# Fitting a Minibinder to a Charged Surface on Cytochrome c

A surface crowded with lysine and arginine poses a chemical problem. These long, flexible, positively charged side chains are well solvated, and a binder must repay the cost of displacing their water. The site considered here, on cytochrome c from Corallococcus, spreads such residues across helices and loops, among smaller polar groups and a few hydrophobic ones.

Target sequence, which may be one domain of the protein: MTSRWCLLSTLLLLCAPALAHAEDAAALWDKSCKNCHGPDGRAQTRMGQKESIPDMSRASWQKRESDAELRKVIANGSSHNPKMKAYKDRLTPEQMDALVGYIRTFKAKAKE

Starting minibinder, 71 residues: DEEQERRENELRQYVKELRSMLKGDDPDHIEAFDEDDMKELEEEAKDVEDEKLKKQIYDVIDRFKRAKAAA

Every structure and effect described here is computed, and none has been confirmed by experiment. Each mutant is compared with the parent sequence, meaning the best design up to that point. The starting design has no reliably predicted position on the target.

## 1. M21W + A32G

With M21W + A32G, predicted binding drops. The binder gains a bulky indole in helix 1 and a flexible glycine in helix 2. Glycine tends to weaken helices, but neither design docks reliably, so the cause is unresolved.

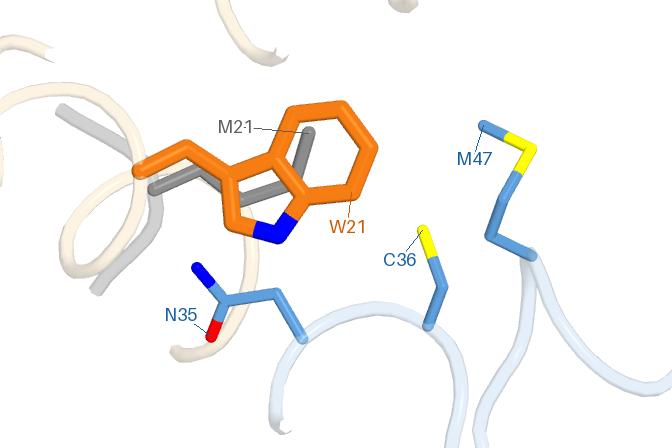
M21W near target Asn35, Cys36 and Met47, with the old side chain in gray, the new one in orange and target residues in blue. The close-ups each come from a single predicted structure, whose polar contacts are dashed; some don't hold up in repeat predictions, and the text doesn't count them.

## 2. Y14R + H29T

For modelled binding, Y14R + H29T is harmful. Arginine adds positive charge to helix 1, which could repel a basic target, and β-branched threonine may suit helix 2 poorly. There is no dependable complex in which to check either idea.

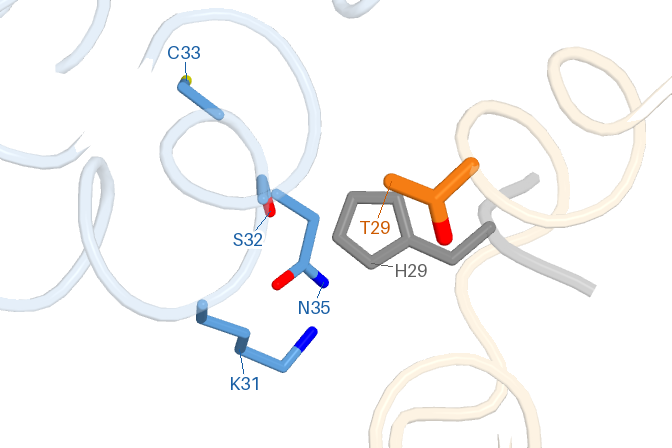
H29T beside target Lys31, Ser32, Cys33 and Asn35.

## 3. H29Q + D37L

The binder is changed by H29Q + D37L, with little net effect on predicted binding. A defined complex does appear: binder Gln29 hydrogen-bonds to target Asn35 and the Ser32 backbone, while Leu37, in binder helix 3, rests against target Met47 and Lys50. These contacts bring no clear advantage, and the starting design remains the parent sequence.

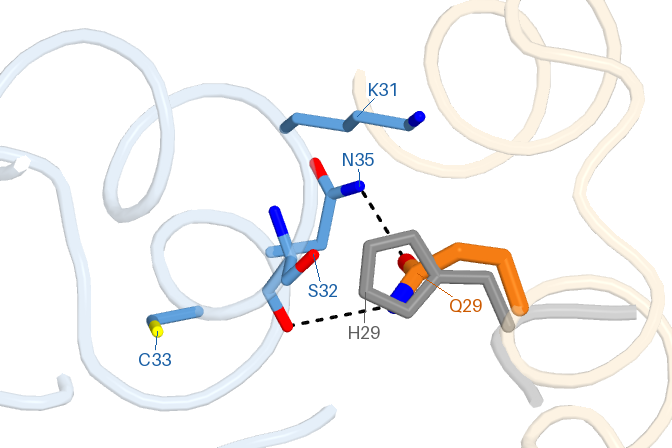
H29Q with target Lys31, Ser32, Cys33 and Asn35.

## 4. D26W + A32K

When D26W + A32K is tried, computed binding falls. A binder loop trades a carboxylate for a large ring, and helix 2 gains a lysine. Both make the binder less negative, a plausible liability here, although its placement is too uncertain to show any repulsion.

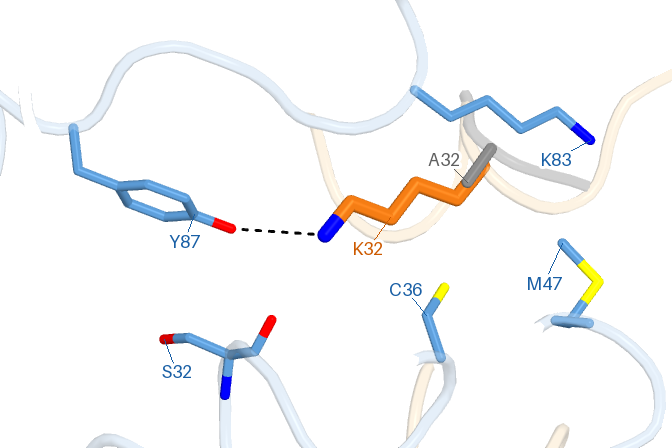
A32K among target Ser32, Cys36, Met47, Lys83 and Tyr87.

## 5. E2A + S20D

For predicted binding, E2A + S20D is essentially inconsequential. Both positions lie in binder helix 1. The mutant adopts a definite orientation in which Asp20 forms a salt bridge with target Lys34, while binder Ala2 makes no lasting contact. The pair is not kept.

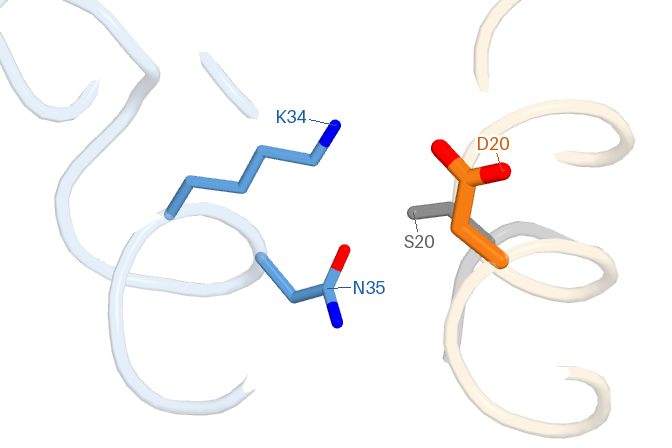
S20D beside target Lys34 and Asn35.

## 6. S20V + E31R

The binder receives S20V + E31R, and the predicted result is impaired binding. Valine is a modest helix former, and arginine reverses a negative charge in helix 2. Without a settled orientation, their effects cannot be traced to contacts.

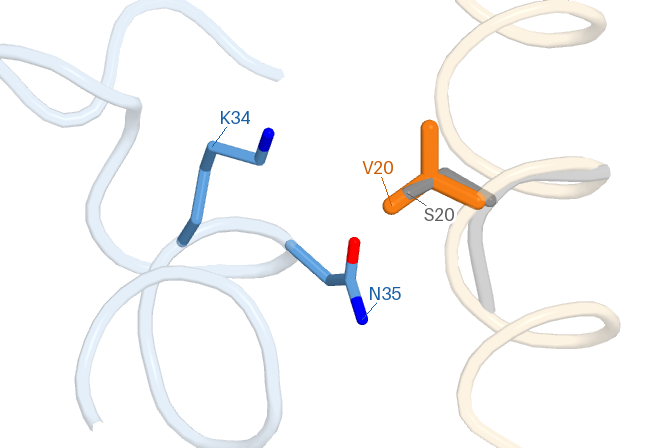
S20V near target Lys34 and Asn35.

## 7. E31A + D37E

With E31A + D37E, modelled binding declines. Binder helix 2 loses a carboxylate, while the one in helix 3 extends by a methylene group. Removing a charge is the larger chemical change, but no trustworthy complex shows which substitution matters.

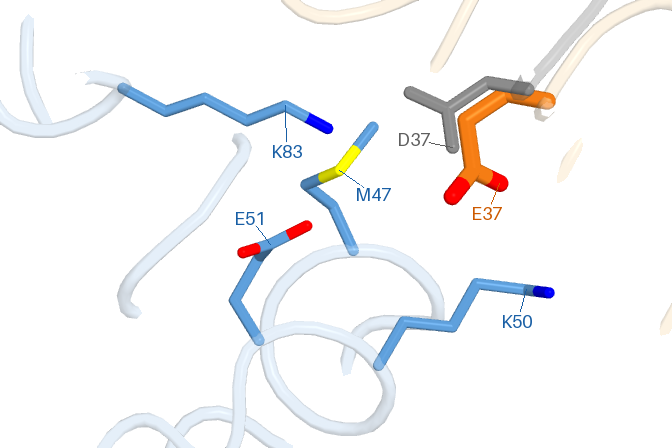
D37E among target Met47, Lys50, Glu51 and Lys83.

## 8. E31R + E40N

E31R + E40N is predicted to harm binding. The binder loses acids from helices 2 and 3, and its placement remains uncertain. Every mutant lacking binder Glu31 has so far fared worse, although each carries a second substitution.

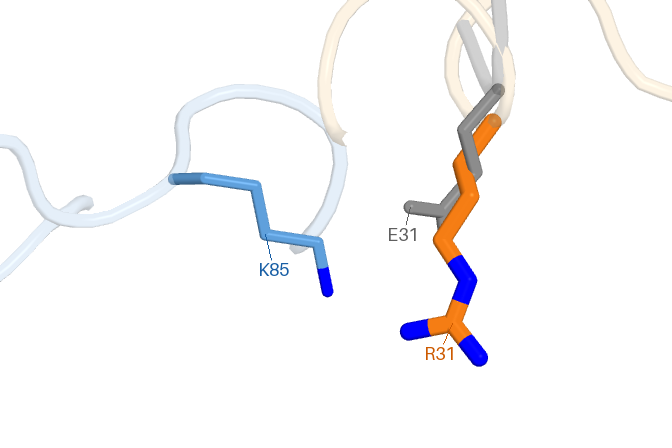
E31R next to target Lys85.

## 9. Y14E + D37V

The binder is changed by Y14E + D37V, and weaker predicted binding follows. An acid replaces an aromatic ring in helix 1, and valine replaces an acid in helix 3. Net charge is unchanged, so it cannot explain the loss, and no reliable contacts supply another reason.

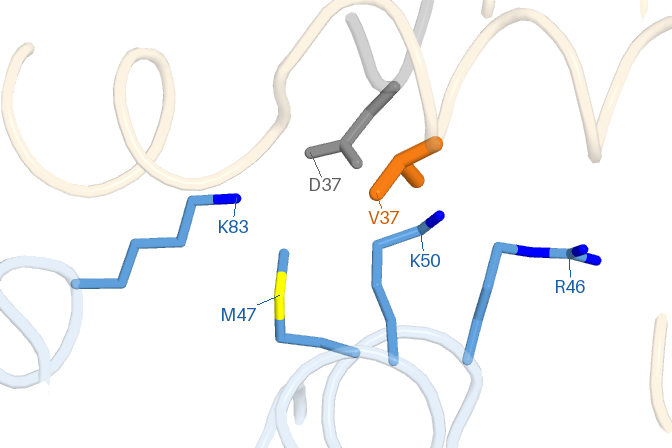
D37V among target Arg46, Met47, Lys50 and Lys83.

## 10. S20D + H29Q

With S20D + H29Q, predicted binding rises. Unlike the starting design, this mutant docks in a defined way. Binder Asp20 pairs with target Lys34, while binder Gln29 lies against target Ser32 and hydrogen-bonds to its backbone and to Asn35.

Each substitution has appeared in a neutral mutant with a different partner. Anchors on separate helices may reinforce one another, or the earlier partners may have hidden a benefit. Both substitutions enter the new parent sequence.

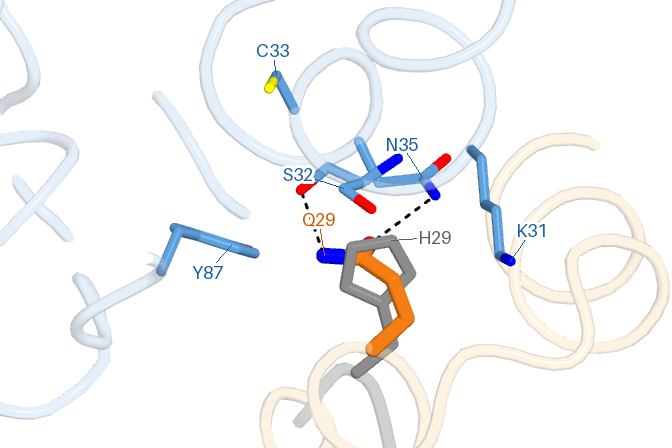
H29Q with target Lys31, Ser32, Cys33, Asn35 and Tyr87.

## 11. Y14H

For computed binding, Y14H is detrimental. In the parent sequence, Tyr14 of helix 1 leans on target Arg46; with histidine, the whole binder loses its defined placement. The smaller ring may offer too little packing surface in this sequence context, and tyrosine stays.

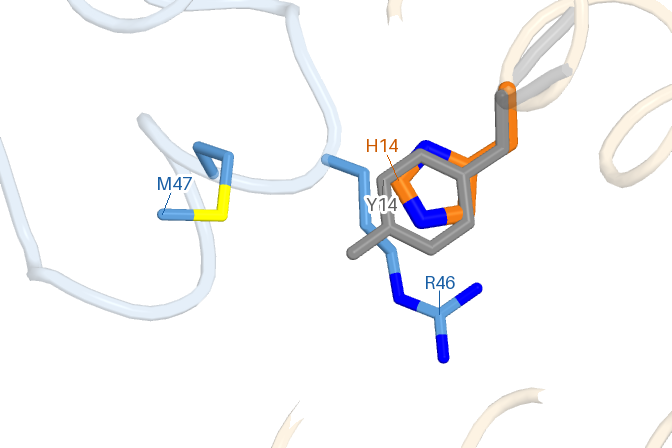
Y14H near target Arg46 and Met47.

## 12. R19E + D28N

The binder takes on R19E + D28N, and predicted binding is enhanced. In binder helix 2, Asp28 contacts target Lys85 and forms a salt bridge with Arg90. Asn28 keeps both neighbors, reaches target Tyr87, and hydrogen-bonds to Arg90 and the Ala86 backbone. Unlike a carboxylate, its amide can donate hydrogen bonds as well as accept them.

Nearby, binder Asp26 leaves target Lys31 and Arg90 to hydrogen-bond with Tyr87, and binder Gln29 loses its bond to target Asn35. Position 19 in binder helix 1 has no consistent contact before or after, but its charge reversal could help at a distance. Credit cannot be divided, and both substitutions are carried forward.

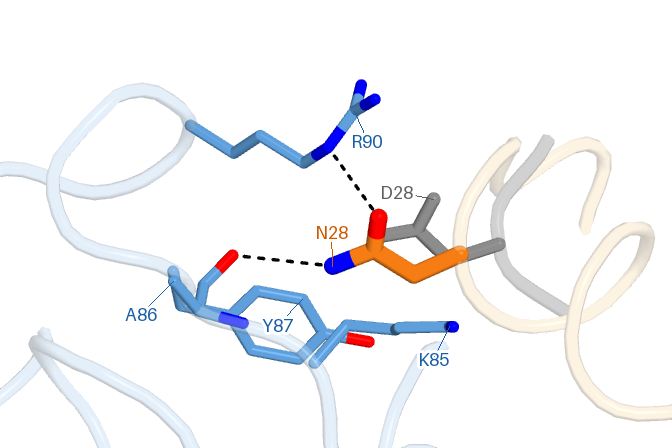
D28N among target Lys85, Ala86, Tyr87 and Arg90.

## 13. N9D

When N9D is tried, modelled binding holds steady. Neither side chain at this helix 1 position engages the target, and binder Tyr14 loses a contact with target Met47 at no evident cost. Extra negative charge seems insufficient in itself, and the parent sequence is unchanged.

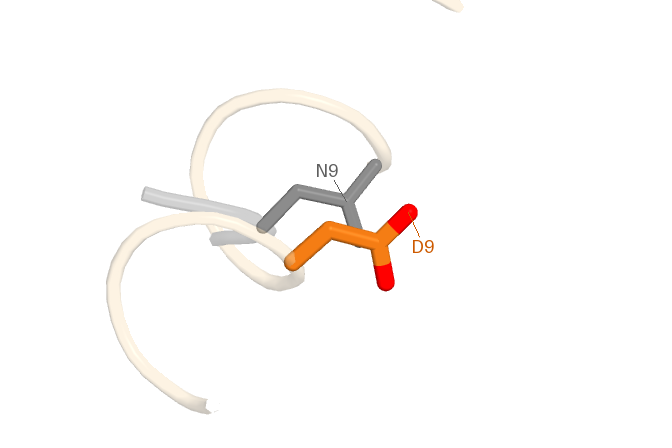
N9D, with no target residue close enough to be drawn.

## 14. G24A + L41Y

For predicted binding, G24A + L41Y is beneficial. Gly24 in binder helix 1 only grazes target Lys31, whereas alanine settles against it and should also favor the helix. In helix 3, Leu41 has no persistent target partner, but Tyr41 lies against target Arg46, whose flat, charged guanidinium suits an aromatic neighbor.

Binder Tyr14 also trades contact with target Met47 for a hydrogen bond to Gln49. Binder Gln29 shifts its backbone bond from target Ser32 to Lys31 and regains Asn35. Either substitution could drive the gain, and both join the parent sequence.

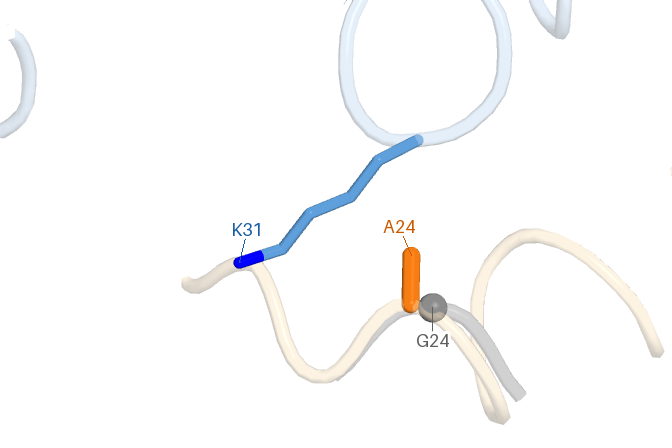
G24A beside target Lys31.

## 15. Y14H

The binder is again changed by Y14H, and this time stronger predicted binding follows. Binder Tyr14 touches target Arg46 and hydrogen-bonds to Gln49, whereas His14 directs both its packing and its hydrogen bonding to Arg46. A neutral imidazole can accept such a bond from arginine.

The contrast with mutant 11 shows that a substitution's effect depends on its background. Binder Tyr41 may now supply packing that once depended on Tyr14, although the other intervening substitutions could also matter. His14 is kept.

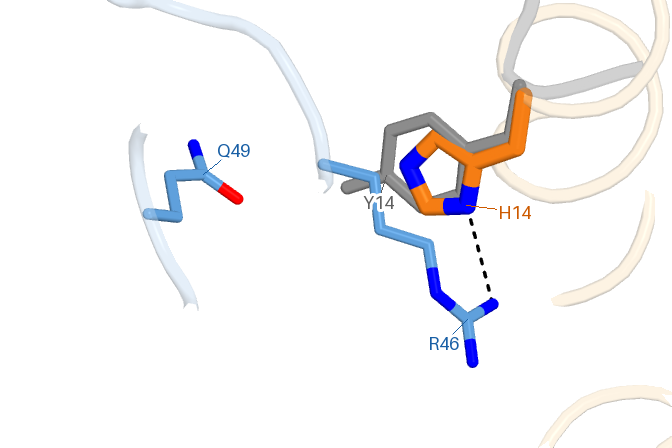
Y14H with target Arg46 and Gln49.

## 16. E31A

With E31A, predicted binding drops sharply. Glu31 in binder helix 2 lies along target Lys85 and forms a salt bridge with it, while the short, uncharged alanine scarcely reaches it.

The disturbance spreads: binder His14 loses its hydrogen bond to target Arg46, binder Asp20 its bridge to Lys34, and binder Asn28 its packing against Arg90. A new hydrogen bond from binder Tyr41 to target Arg46 does not compensate. Glu31 probably helps hold the whole binder in register, a reading consistent with mutants 6, 7 and 8, and it is retained.

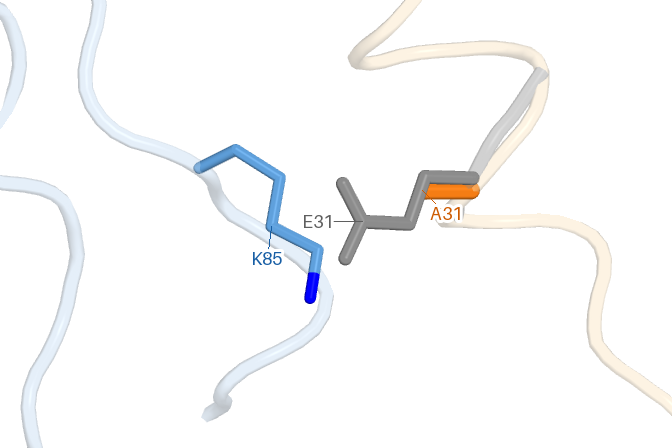
E31A next to target Lys85.

## The resulting design

Mutant 15 is the best design overall, carrying Y14H + R19E + S20D + G24A + D28N + H29Q + L41Y. Its predicted binding is far better than that of the starting design, and its interface is modelled with confidence.

Final sequence: DEEQERRENELRQHVKELEDMLKADDPNQIEAFDEDDMKEYEEEAKDVEDEKLKKQIYDVIDRFKRAKAAA

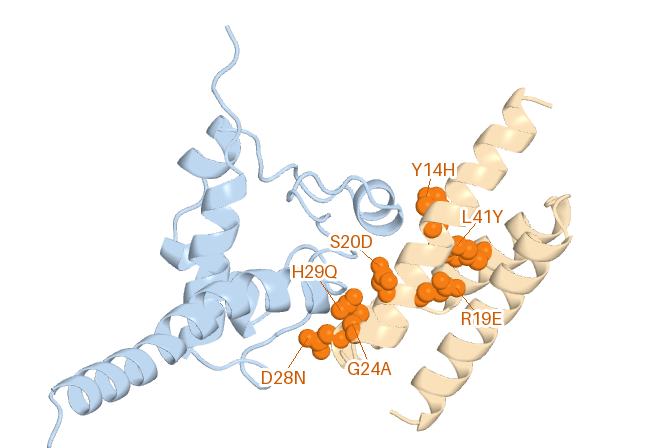
The final complex, with the target in pale blue, the binder in pale orange and side chains that differ from the start as orange spheres.

## What this target asks of a binder

The predictions favor carboxylates placed within reach of particular basic residues. Binder Glu31, paired with target Lys85, has the clearest support. Binder Asp20 meets target Lys34, while binder Asp34, Asp37, Glu40 and Glu44 form an acidic stretch facing target Lys83, Lys50 and Arg46.

Where the target exposes backbone, the favored design offers neutral amides at binder positions 28 and 29, with nearby Asp26 hydrogen-bonding to target Ser32 and Tyr87. Around target Arg46, it places Tyr41 and His14, with binder Glu17 bonding to the arginine's backbone. Binder Met21, Ala24, Pro27 and Ala32 provide nonpolar packing. Most of these roles rest on modelled contacts or paired substitutions, so they are less certain than that of Glu31.

The predictions argue against removing Glu31 and, more tentatively, against adding positive charge or placing tryptophan at binder positions 21 and 26. An extra acid at position 9, away from the interface, gains nothing. Histidine at position 14 is favored only in the later background that includes Tyr41, so the side chains around target Arg46 are best chosen together.